# An Antibody Fv against a Glyoxalase-like Protein

A tryptophan in a surface loop marked the binding site on the target, a glyoxalase-like domain-containing protein from Micromonosporaceae. All structures and outcomes described here were computed, not measured.

Target: MSERFVIHLPVVANDLLSAQRLARVVAHWTHVLPQTEPGGATVSREDDQNVRHWVFCDRIMDGGRRCLLRPDHDGACSRRPGRR

Starting Fv: VH: EVQLVESGGGLVQPGGSLRLSCAASGFTISSYKMNWVRQAPGKGLEWVGEIDDIRSGGTTHYAESVKGRFTISRDDSKNSLYLQMNSLKTEDTAVYYCARNGQINTRRIILPTGLDPWGQGTTVTVSS VL: DIVMTQTPLSLSVTPGQPASISCKSSQSLVNSEGYTFLNWVLQKPGQSPQRLIYEASKRSSGVPDRFSGSGSGTDFTLKISRVEAEDVGVYYCMQLRKRSTFGQGTKLEIK

Structure prediction before any mutation:
Amino acid sequence: MSERFVIHLPVVANDLLSAQRLARVVAHWTHVLPQTEPGGATVSREDDQNVRHWVFCDRIMDGGRRCLLRPDHDGACSRRPGRR
Amino acid sequence: EVQLVESGGGLVQPGGSLRLSCAASGFTISSYKMNWVRQAPGKGLEWVGEIDDIRSGGTTHYAESVKGRFTISRDDSKNSLYLQMNSLKTEDTAVYYCARNGQINTRRIILPTGLDPWGQGTTVTVSS
Amino acid sequence: DIVMTQTPLSLSVTPGQPASISCKSSQSLVNSEGYTFLNWVLQKPGQSPQRLIYEASKRSSGVPDRFSGSGSGTDFTLKISRVEAEDVGVYYCMQLRKRSTFGQGTKLEIK
């Protein structure tokens, strides 16, 4: 039986938007790993971890897959991330 | 709909042990930070400890007054929270509540909103 | 730990009159994004505590609009515009900026 775990990765960035961009890069690199769920990634400030910021749109698309666009994207959900 | 029900309280001698249970319904307990809060007779509310949700690592934290003696755990298969109390003292006499840390989940952010709901409480009496 | 100090500790009010409860924290409860981590909790006689107000000013579902919260930083106020018999109980402020801590409680009674 598999258990569910979360890996916490400390990062240094200039601001929240930069940290979210870094998280998208990490999600890109880990996407090839079937054990990971990168669409569910969040970012928190180190001293404020009860507040979590979505890295991707949190909507579930038809078929049960998460949208991989930015949280406030325009238009329909997609698994093909845009430039931002 | 969303409920918490504590059980396992009773009378115990100083130095003894007791295990409290908190059954959750209407939500998945591992998705939320969960808390134990106690209230001594005639006194105010005192935070005892917490266990983080699974996405935050499931770590536990305790008030100094109980650290080393109390252990919080949860069993996801039973959707239940536990408080193991060892080396009990008379000052541990209280009604013990479990409480969920509520949250608002928006498209951008997940924000904590405080303890909601609370269980009905279970009474622990530590007396010779 | 963040210390929460309530005043008054006891309050006796004629029905229909306003009530006001103050809460002060030893540290700011506002994070860098402007969110405030202050709750008001009511414990009615013989009942479990219940959340009244979150984010300093937002009413929980089912809480009457005669209850209002205000304040920021370290100073917070709960107001009841017209006290009713069902409002009796002990009111606690609590913070969740760090490990949760509670004020001493304010007992509200009807004259």
């Amino acid at each position: 039986m598999s258990e569910r775990f979360v890996i916490h990765l400390p990062v240094v960035a200039n601001d929240l938007l930069s940290a979210q961009r870094l998280a998208r890069v990490v999600a890109h690199w880990t996407h090839v790993l079937p054990q990971t769920e990168p669409g569910g990634a969040t970012v928190s400030r180190e001293d404020d971890q009860n507040v979590r910021h979505w890295v991707f749109c949190d909507r579930i698309m038809d078929g049960g897959r998460r949208c991989l666009l930015r949280p406030d994207h325009d238009g329909a959900c997609s698994r093909r991330p845009g430039r931002r | 709909e969303v409920q918490l029900v504590e059980s396992g309280g009773g009378l115990v001698q100083p130095g003894g042990s007791l295990r409290l249970s908190c059954a959750a319904s209407g939500f998945t307990i591992s998705s939320y930070k969960m808390n134990w809060v106690r209230q001594a007779p005639g006194k105010g509310l005192e935070w005892v400890g917490e266990i983080d949700d699974i996405r935050s690592g499931g770590t536990t934290h305790y008030a100094e007054s109980v650290k080393g003696r109390f252990t919080i755990s949860r069993d996801d298969s039973k959707n239940s929270l536990y408080l193991q109390m060892n080396s009990l003292k008379t000052e541990d006499t209280a009604v013990y509540y479990c409480a969920r840390n509520g949250q608002i989940n928006t498209r951008r952010i997940i924000l904590p909103t405080g303890l909601d709901p609370w269980g009905q409480g279970t009474t622990v009496t530590v007396s010779s | 730990d963040i210390v929460m100090t309530q005043t008054p500790l006891s309050l006796s009010v004629t029905p229909g009159q306003p009530a006001s409860i103050s809460c002060k924290s030893s540290q700011s409860l506002v994070n860098s994004e402007g969110y405030t981590f202050l709750n008001w909790v009511l414990q009615k006689p013989g009942q479990s505590p219940q959340r009244l107000i979150y984010e300093a000013s937002k009413r929980s579902s089912g809480v009457p609009d005669r209850f209002s919260g205000s304040g920021s930083g370290t100073d917070f106020t709960l107001k009841i515009s017209r006290v009713e018999a069902e409002d009796v109980g002990v009111y606690y402020c609590m913070q969740l900026r760090k490990r949760s801590t509670f004020g001493q409680g304010t007992k509200l009674e009807i004259k």

HC and LC denote the antibody's heavy and light chains, numbered sequentially; residue names without a prefix belong to the target. Initially, CDR-H3 paired its backbone with Arg52 and Trp54, CDR-H2 lay beside Val6 and Arg52, and the LC reached Arg45, Asp48, Val51 and His53. Each round mutated the template, the best design so far.

## Round 1: HC R107P and R108Y

Variant HC R107P/R108Y was predicted to be an improved binder and became the template. In CDR-H3, HC Arg107 had sat near the like-charged Arg59, whereas proline rested against Asp72. HC Tyr108 kept the backbone bond to Trp54, exchanged a salt bridge to Asp72 for a hydrogen bond, and added packing against Pro71. Charge relief, broader packing or both may have helped.

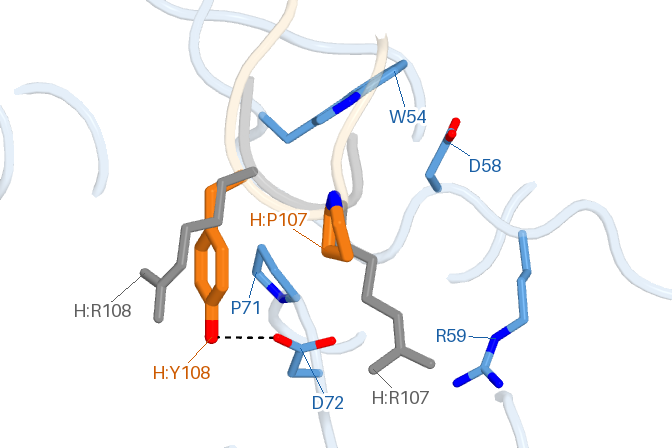
HC R107P and R108Y, with old side chains gray, new ones orange, and target Trp54, Arg59, Pro71 and Asp72 blue. The close-ups each come from a single predicted structure, whose polar contacts are dashed; only those that persist from model to model count as bonds in the text.

## Round 2: HC R55L

In predicted binding, HC R55L was essentially unchanged, and the template stayed. This CDR-H2 arginine had bonded to the Gly40 backbone and leaned on Trp54, but near the positive Arg52 and Arg66. Leucine only grazed Val6, His8 and Arg52, so lost contacts perhaps offset lost repulsion.

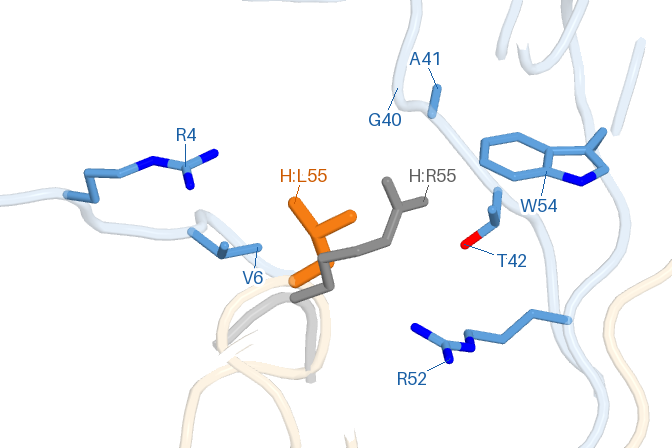
HC R55L with Val6, Gly40, Arg52 and Trp54.

## Round 3: HC R55K and T106A, LC S32N

In simulations, HC R55K/T106A with LC S32N was predicted to bind far less favorably than the template. Previously, HC Arg55 had touched Gly40 and Trp54, HC Thr106 had made a backbone hydrogen bond to Trp54, and LC Ser32 had brushed Arg45. The variant could not be placed reliably, leaving the cause unknown.

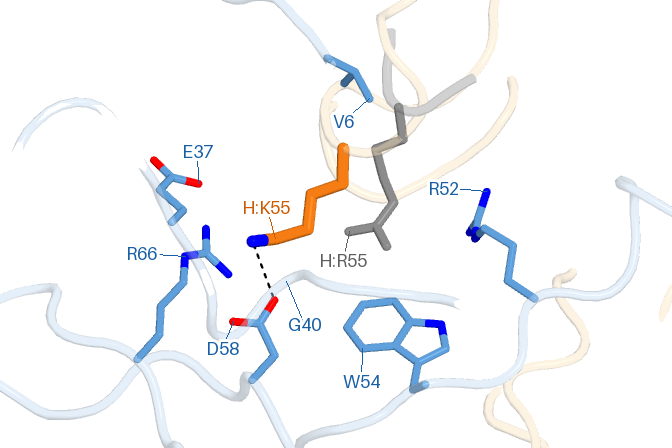
HC R55K with Gly40, Arg52, Trp54 and Arg66.

## Round 4: HC R55L and P112L

Variant HC R55L/P112L was modelled as a compromised binder. HC Leu112 kept proline's packing against Asn50 and added a backbone hydrogen bond, but the links from HC Asn105 to Trp54 and HC Pro107 to Asp72 disappeared. Since HC R55L alone had been neutral, suspicion fell on HC P112L, which may have shifted CDR-H3.

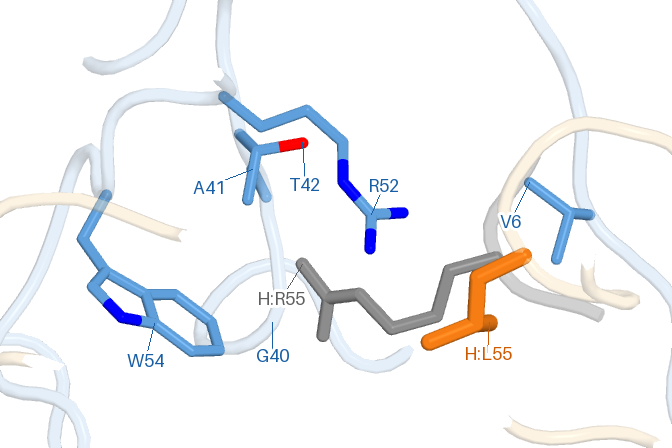
HC R55L with Gly40, Thr42, Arg52 and Trp54.

## Round 5: LC R97F

Binding-wise, LC R97F was predicted to be impaired. The CDR-L3 arginine had only skimmed Asn50, and phenylalanine found no lasting partner. Elsewhere, HC Pro107 slipped off Asp72, but the contacts offered no clear explanation.

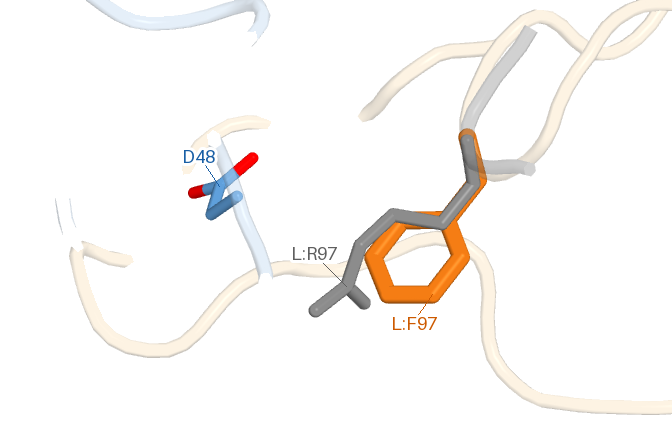
LC R97F with Asp48.

## Round 6: HC D53A, I54F and Y108T

In the simulated complex, HC D53A/I54F/Y108T was predicted to bind less favorably than the template. HC Phe54 gained packing against Arg4, Phe5 and Val6. However, HC Ala53 gave up the salt bridge to Arg52, and the short HC Thr108 lost Pro71 and Asp72. These losses apparently outweighed the gain.

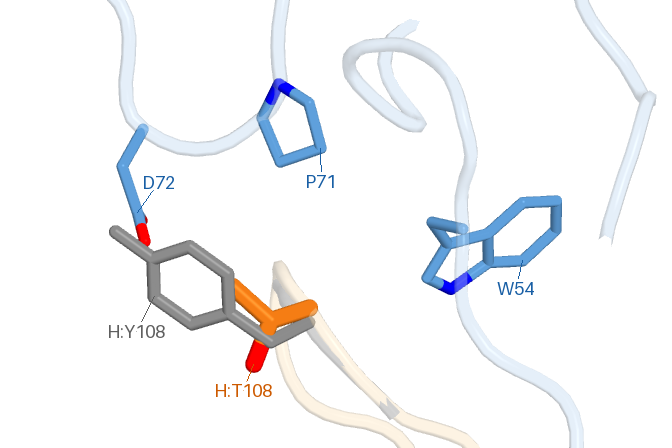
HC Y108T with Trp54, Pro71 and Asp72.

## Round 7: HC D53I and R55S

Variant HC D53I/R55S was computed to bind about as well as the template, which was retained. HC Ile53 lost the salt bridge to Arg52, and HC Ser55 withdrew from Gly40 and Trp54. Removing a positive charge near Arg52 and Arg66 may have compensated.

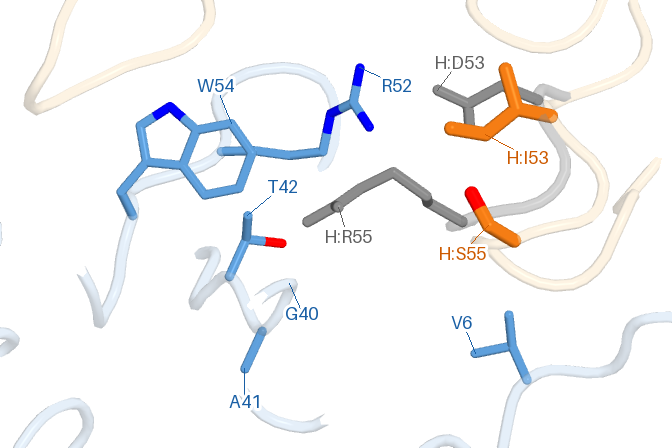
HC D53I and R55S with Val6, Gly40, Arg52 and Trp54.

## Round 8: HC D53S and I109V, LC R97K

Predicted binding was about unchanged for HC D53S/I109V with LC R97K, so the template stood. HC Ser53 left Arg52, the smaller HC Val109 held His53 but not Val51, and LC Lys97 made no persistent contact. The salt bridge from HC Asp53 again seemed dispensable.

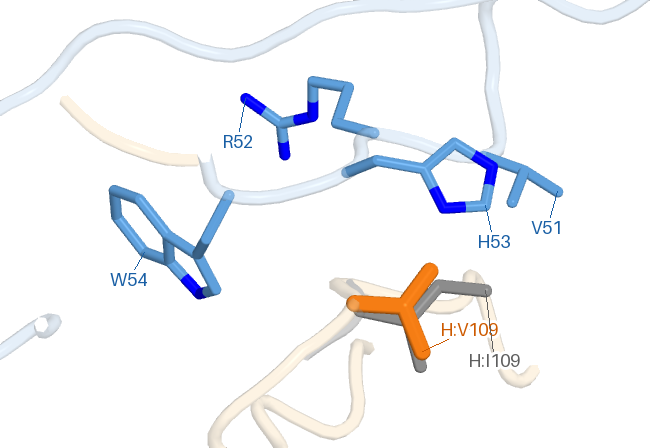
HC I109V with Val51 and His53.

## Round 9: HC P107D, LC F37L

In simulations, HC P107D with LC F37L was predicted to bind much less favorably than the template. HC Pro107 had rested on Asp72 and LC Phe37 on Val51, but the variant gave no trustworthy complex. Repulsion from Asp72 or poorer hydrophobic cover of Val51 therefore remained conjecture.

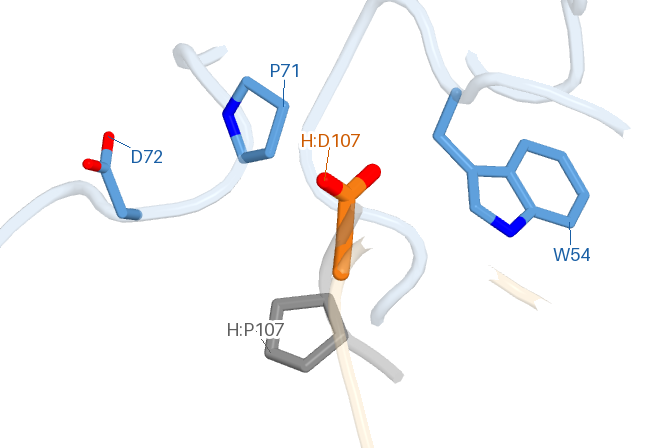
HC P107D with Trp54, Pro71 and Asp72.

## Round 10: HC N105D and P112L

Variant HC N105D/P112L was predicted to be a compromised binder. HC Asn105 had hydrogen-bonded to Trp54 and Asp58; aspartate lost those bonds and set a negative charge beside Asp58. HC Leu112 again bonded to the Asn50 backbone, while LC Phe37 moved from Val51 to Asn50. Either mutation could have been costly.

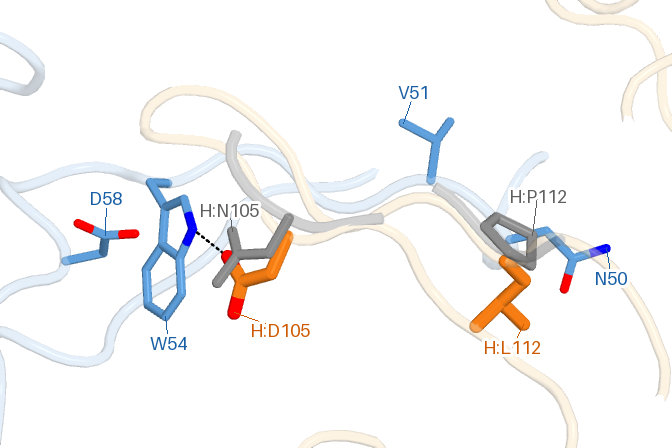
HC N105D and P112L with Asn50, Val51, Trp54 and Asp58.

## Round 11: HC S56G

In computed binding, HC S56G was improved, and it became the template. Glycine, like serine, only grazed His8 and Arg52, but its neighbors engaged: HC Asp52 formed a salt bridge with Arg52, HC Ile54 settled against Val6, and HC Arg55 against Arg52. Glycine's backbone freedom probably let CDR-H2 fit more closely.

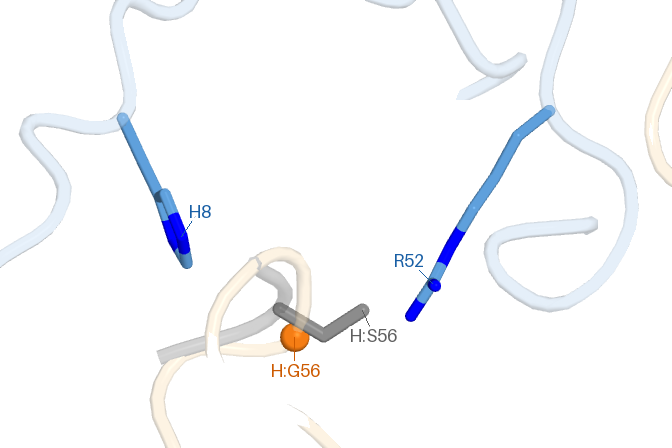
HC S56G with His8 and Arg52.

## Round 12: HC I54F and P112N

In simulations, HC I54F/P112N was predicted to bind about as favorably as the template and was not kept. HC Phe54 held Val6 but lost isoleucine's packing against Arg4 and Phe5. HC Asn112 bonded to Asn50 through backbone and side chain, while packing on Val51 diminished. Gains and losses seemed to cancel.

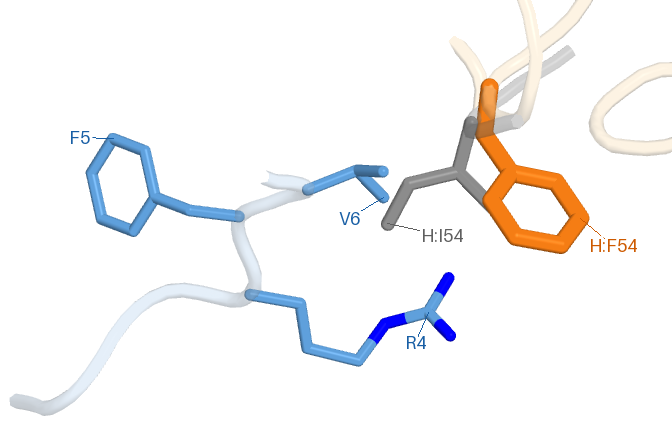
HC I54F with Arg4, Phe5 and Val6.

## Round 13: HC Y108R and P112A, LC R97T

Variant HC Y108R/P112A with LC R97T was modelled as a severely compromised binder. In the template, HC Tyr108 had covered Pro71 and Asp72, HC Pro112 had touched Asn50 and Val51, and LC Arg97 had paired with Asp48. With no dependable structure, the damage could not be apportioned.

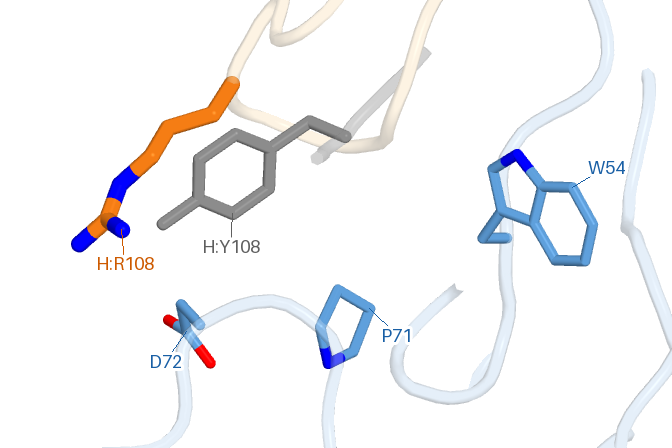
HC Y108R with Trp54, Pro71 and Asp72.

## Round 14: HC I54F, R55V and Q103F

Binding-wise, HC I54F/R55V/Q103F was predicted to be improved, and it became the template. HC Phe54 covered Arg4, Phe5 and Val6, as isoleucine had. HC Val55 kept the backbone bond to His8 and packing on Arg52, while shedding arginine's other contacts and its charge near Arg66. HC Phe103, like glutamine, made no stable contact. Charge relief was a plausible cause, but no mutation was isolated.

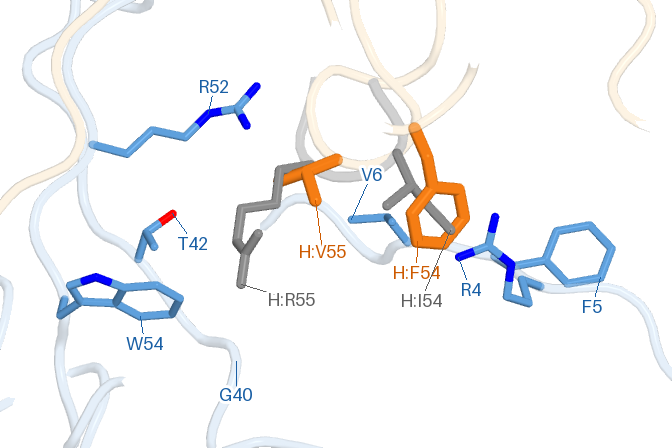
HC I54F and R55V with Arg4, Phe5, Val6 and Arg52.

## Round 15: HC V55T, G56S and Y108T

In the simulated complex, HC V55T/G56S/Y108T was computed to bind far less favorably than the template. HC Thr55 hydrogen-bonded to Arg52 but lost His8, HC Ser56 reversed an earlier favorable mutation, and HC Thr108 no longer reached Pro71 or Asp72. The penalties may have accumulated.

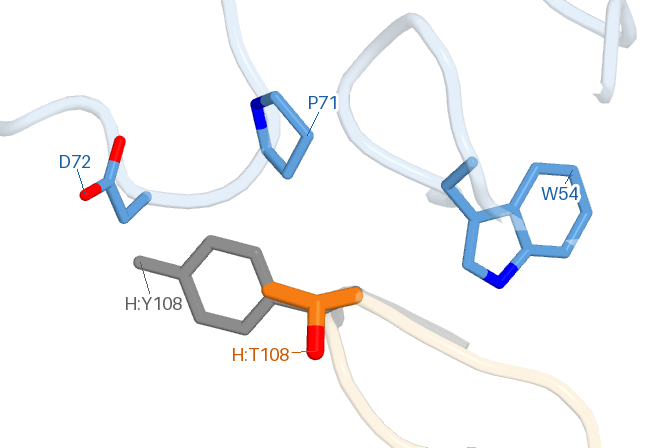
HC Y108T with Trp54, Pro71 and Asp72.

## Round 16: HC Y108L

Variant HC Y108L was predicted to be a compromised binder. Leucine preserved the backbone bond to Trp54 but lost the packing against Pro71 and Asp72, and hydrogen bonds elsewhere to His8 and Arg45 lapsed. This single mutation suggested that hydrophobicity alone could not replace tyrosine, whose flat ring suits packing against proline.

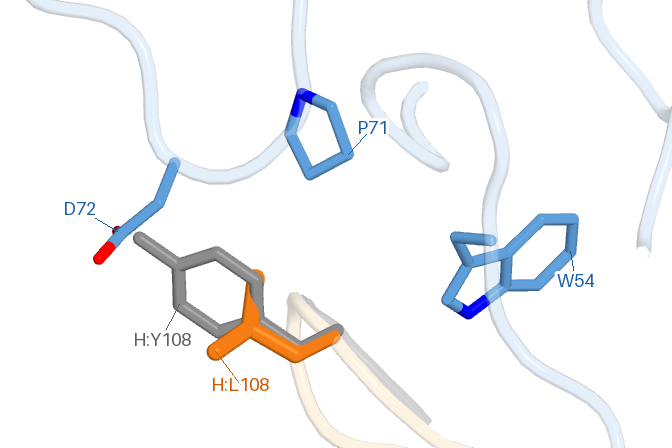
HC Y108L with Trp54, Pro71 and Asp72.

## What the target favored

The best design came from round 14 and was predicted to bind far better than the start, with a confidently modelled interface. It carried HC I54F, R55V, S56G, Q103F, R107P and R108Y.

Final Fv: VH: EVQLVESGGGLVQPGGSLRLSCAASGFTISSYKMNWVRQAPGKGLEWVGEIDDFVGGGTTHYAESVKGRFTISRDDSKNSLYLQMNSLKTEDTAVYYCARNGFINTPYIILPTGLDPWGQGTTVTVSS VL: DIVMTQTPLSLSVTPGQPASISCKSSQSLVNSEGYTFLNWVLQKPGQSPQRLIYEASKRSSGVPDRFSGSGSGTDFTLKISRVEAEDVGVYYCMQLRKRSTFGQGTKLEIK

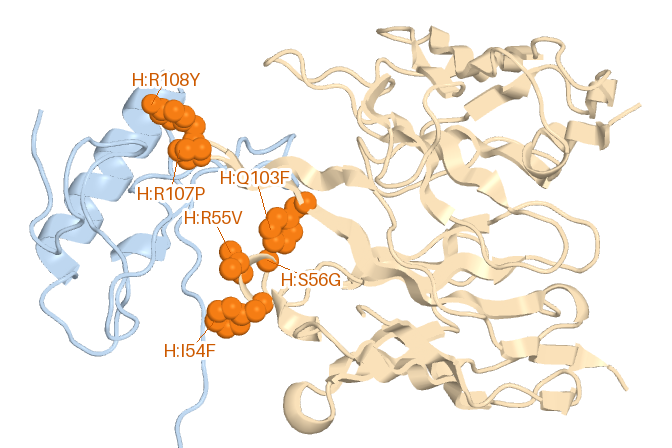
The final complex, with the target pale blue, the binder pale orange and mutated side chains as orange spheres.

The predictions favored a CDR-H3 paired with the backbone of Arg52 and Trp54, with hydrophobic HC Ile109, HC Ile110 and HC Leu111 covering Val51 through Trp54. Tyrosine at HC 108 was the clearest side-chain preference. Proline at HC 107 and neutral asparagine at HC 105 were supported only by combined mutations.

In CDR-H2, the models favored glycine at HC 56 and hydrophobic bulk at HC 54, accepted valine at HC 55, and tolerated changes at HC 53. The unaltered LC supplied polar partners for Arg45 and Asp48 and an aromatic ring for Val51.

Changes to avoid, on these predictions, were replacing HC Tyr108 or putting phenylalanine at LC 97 and, less certainly, leucine at HC 112 or acidic residues beside Asp58 and Asp72.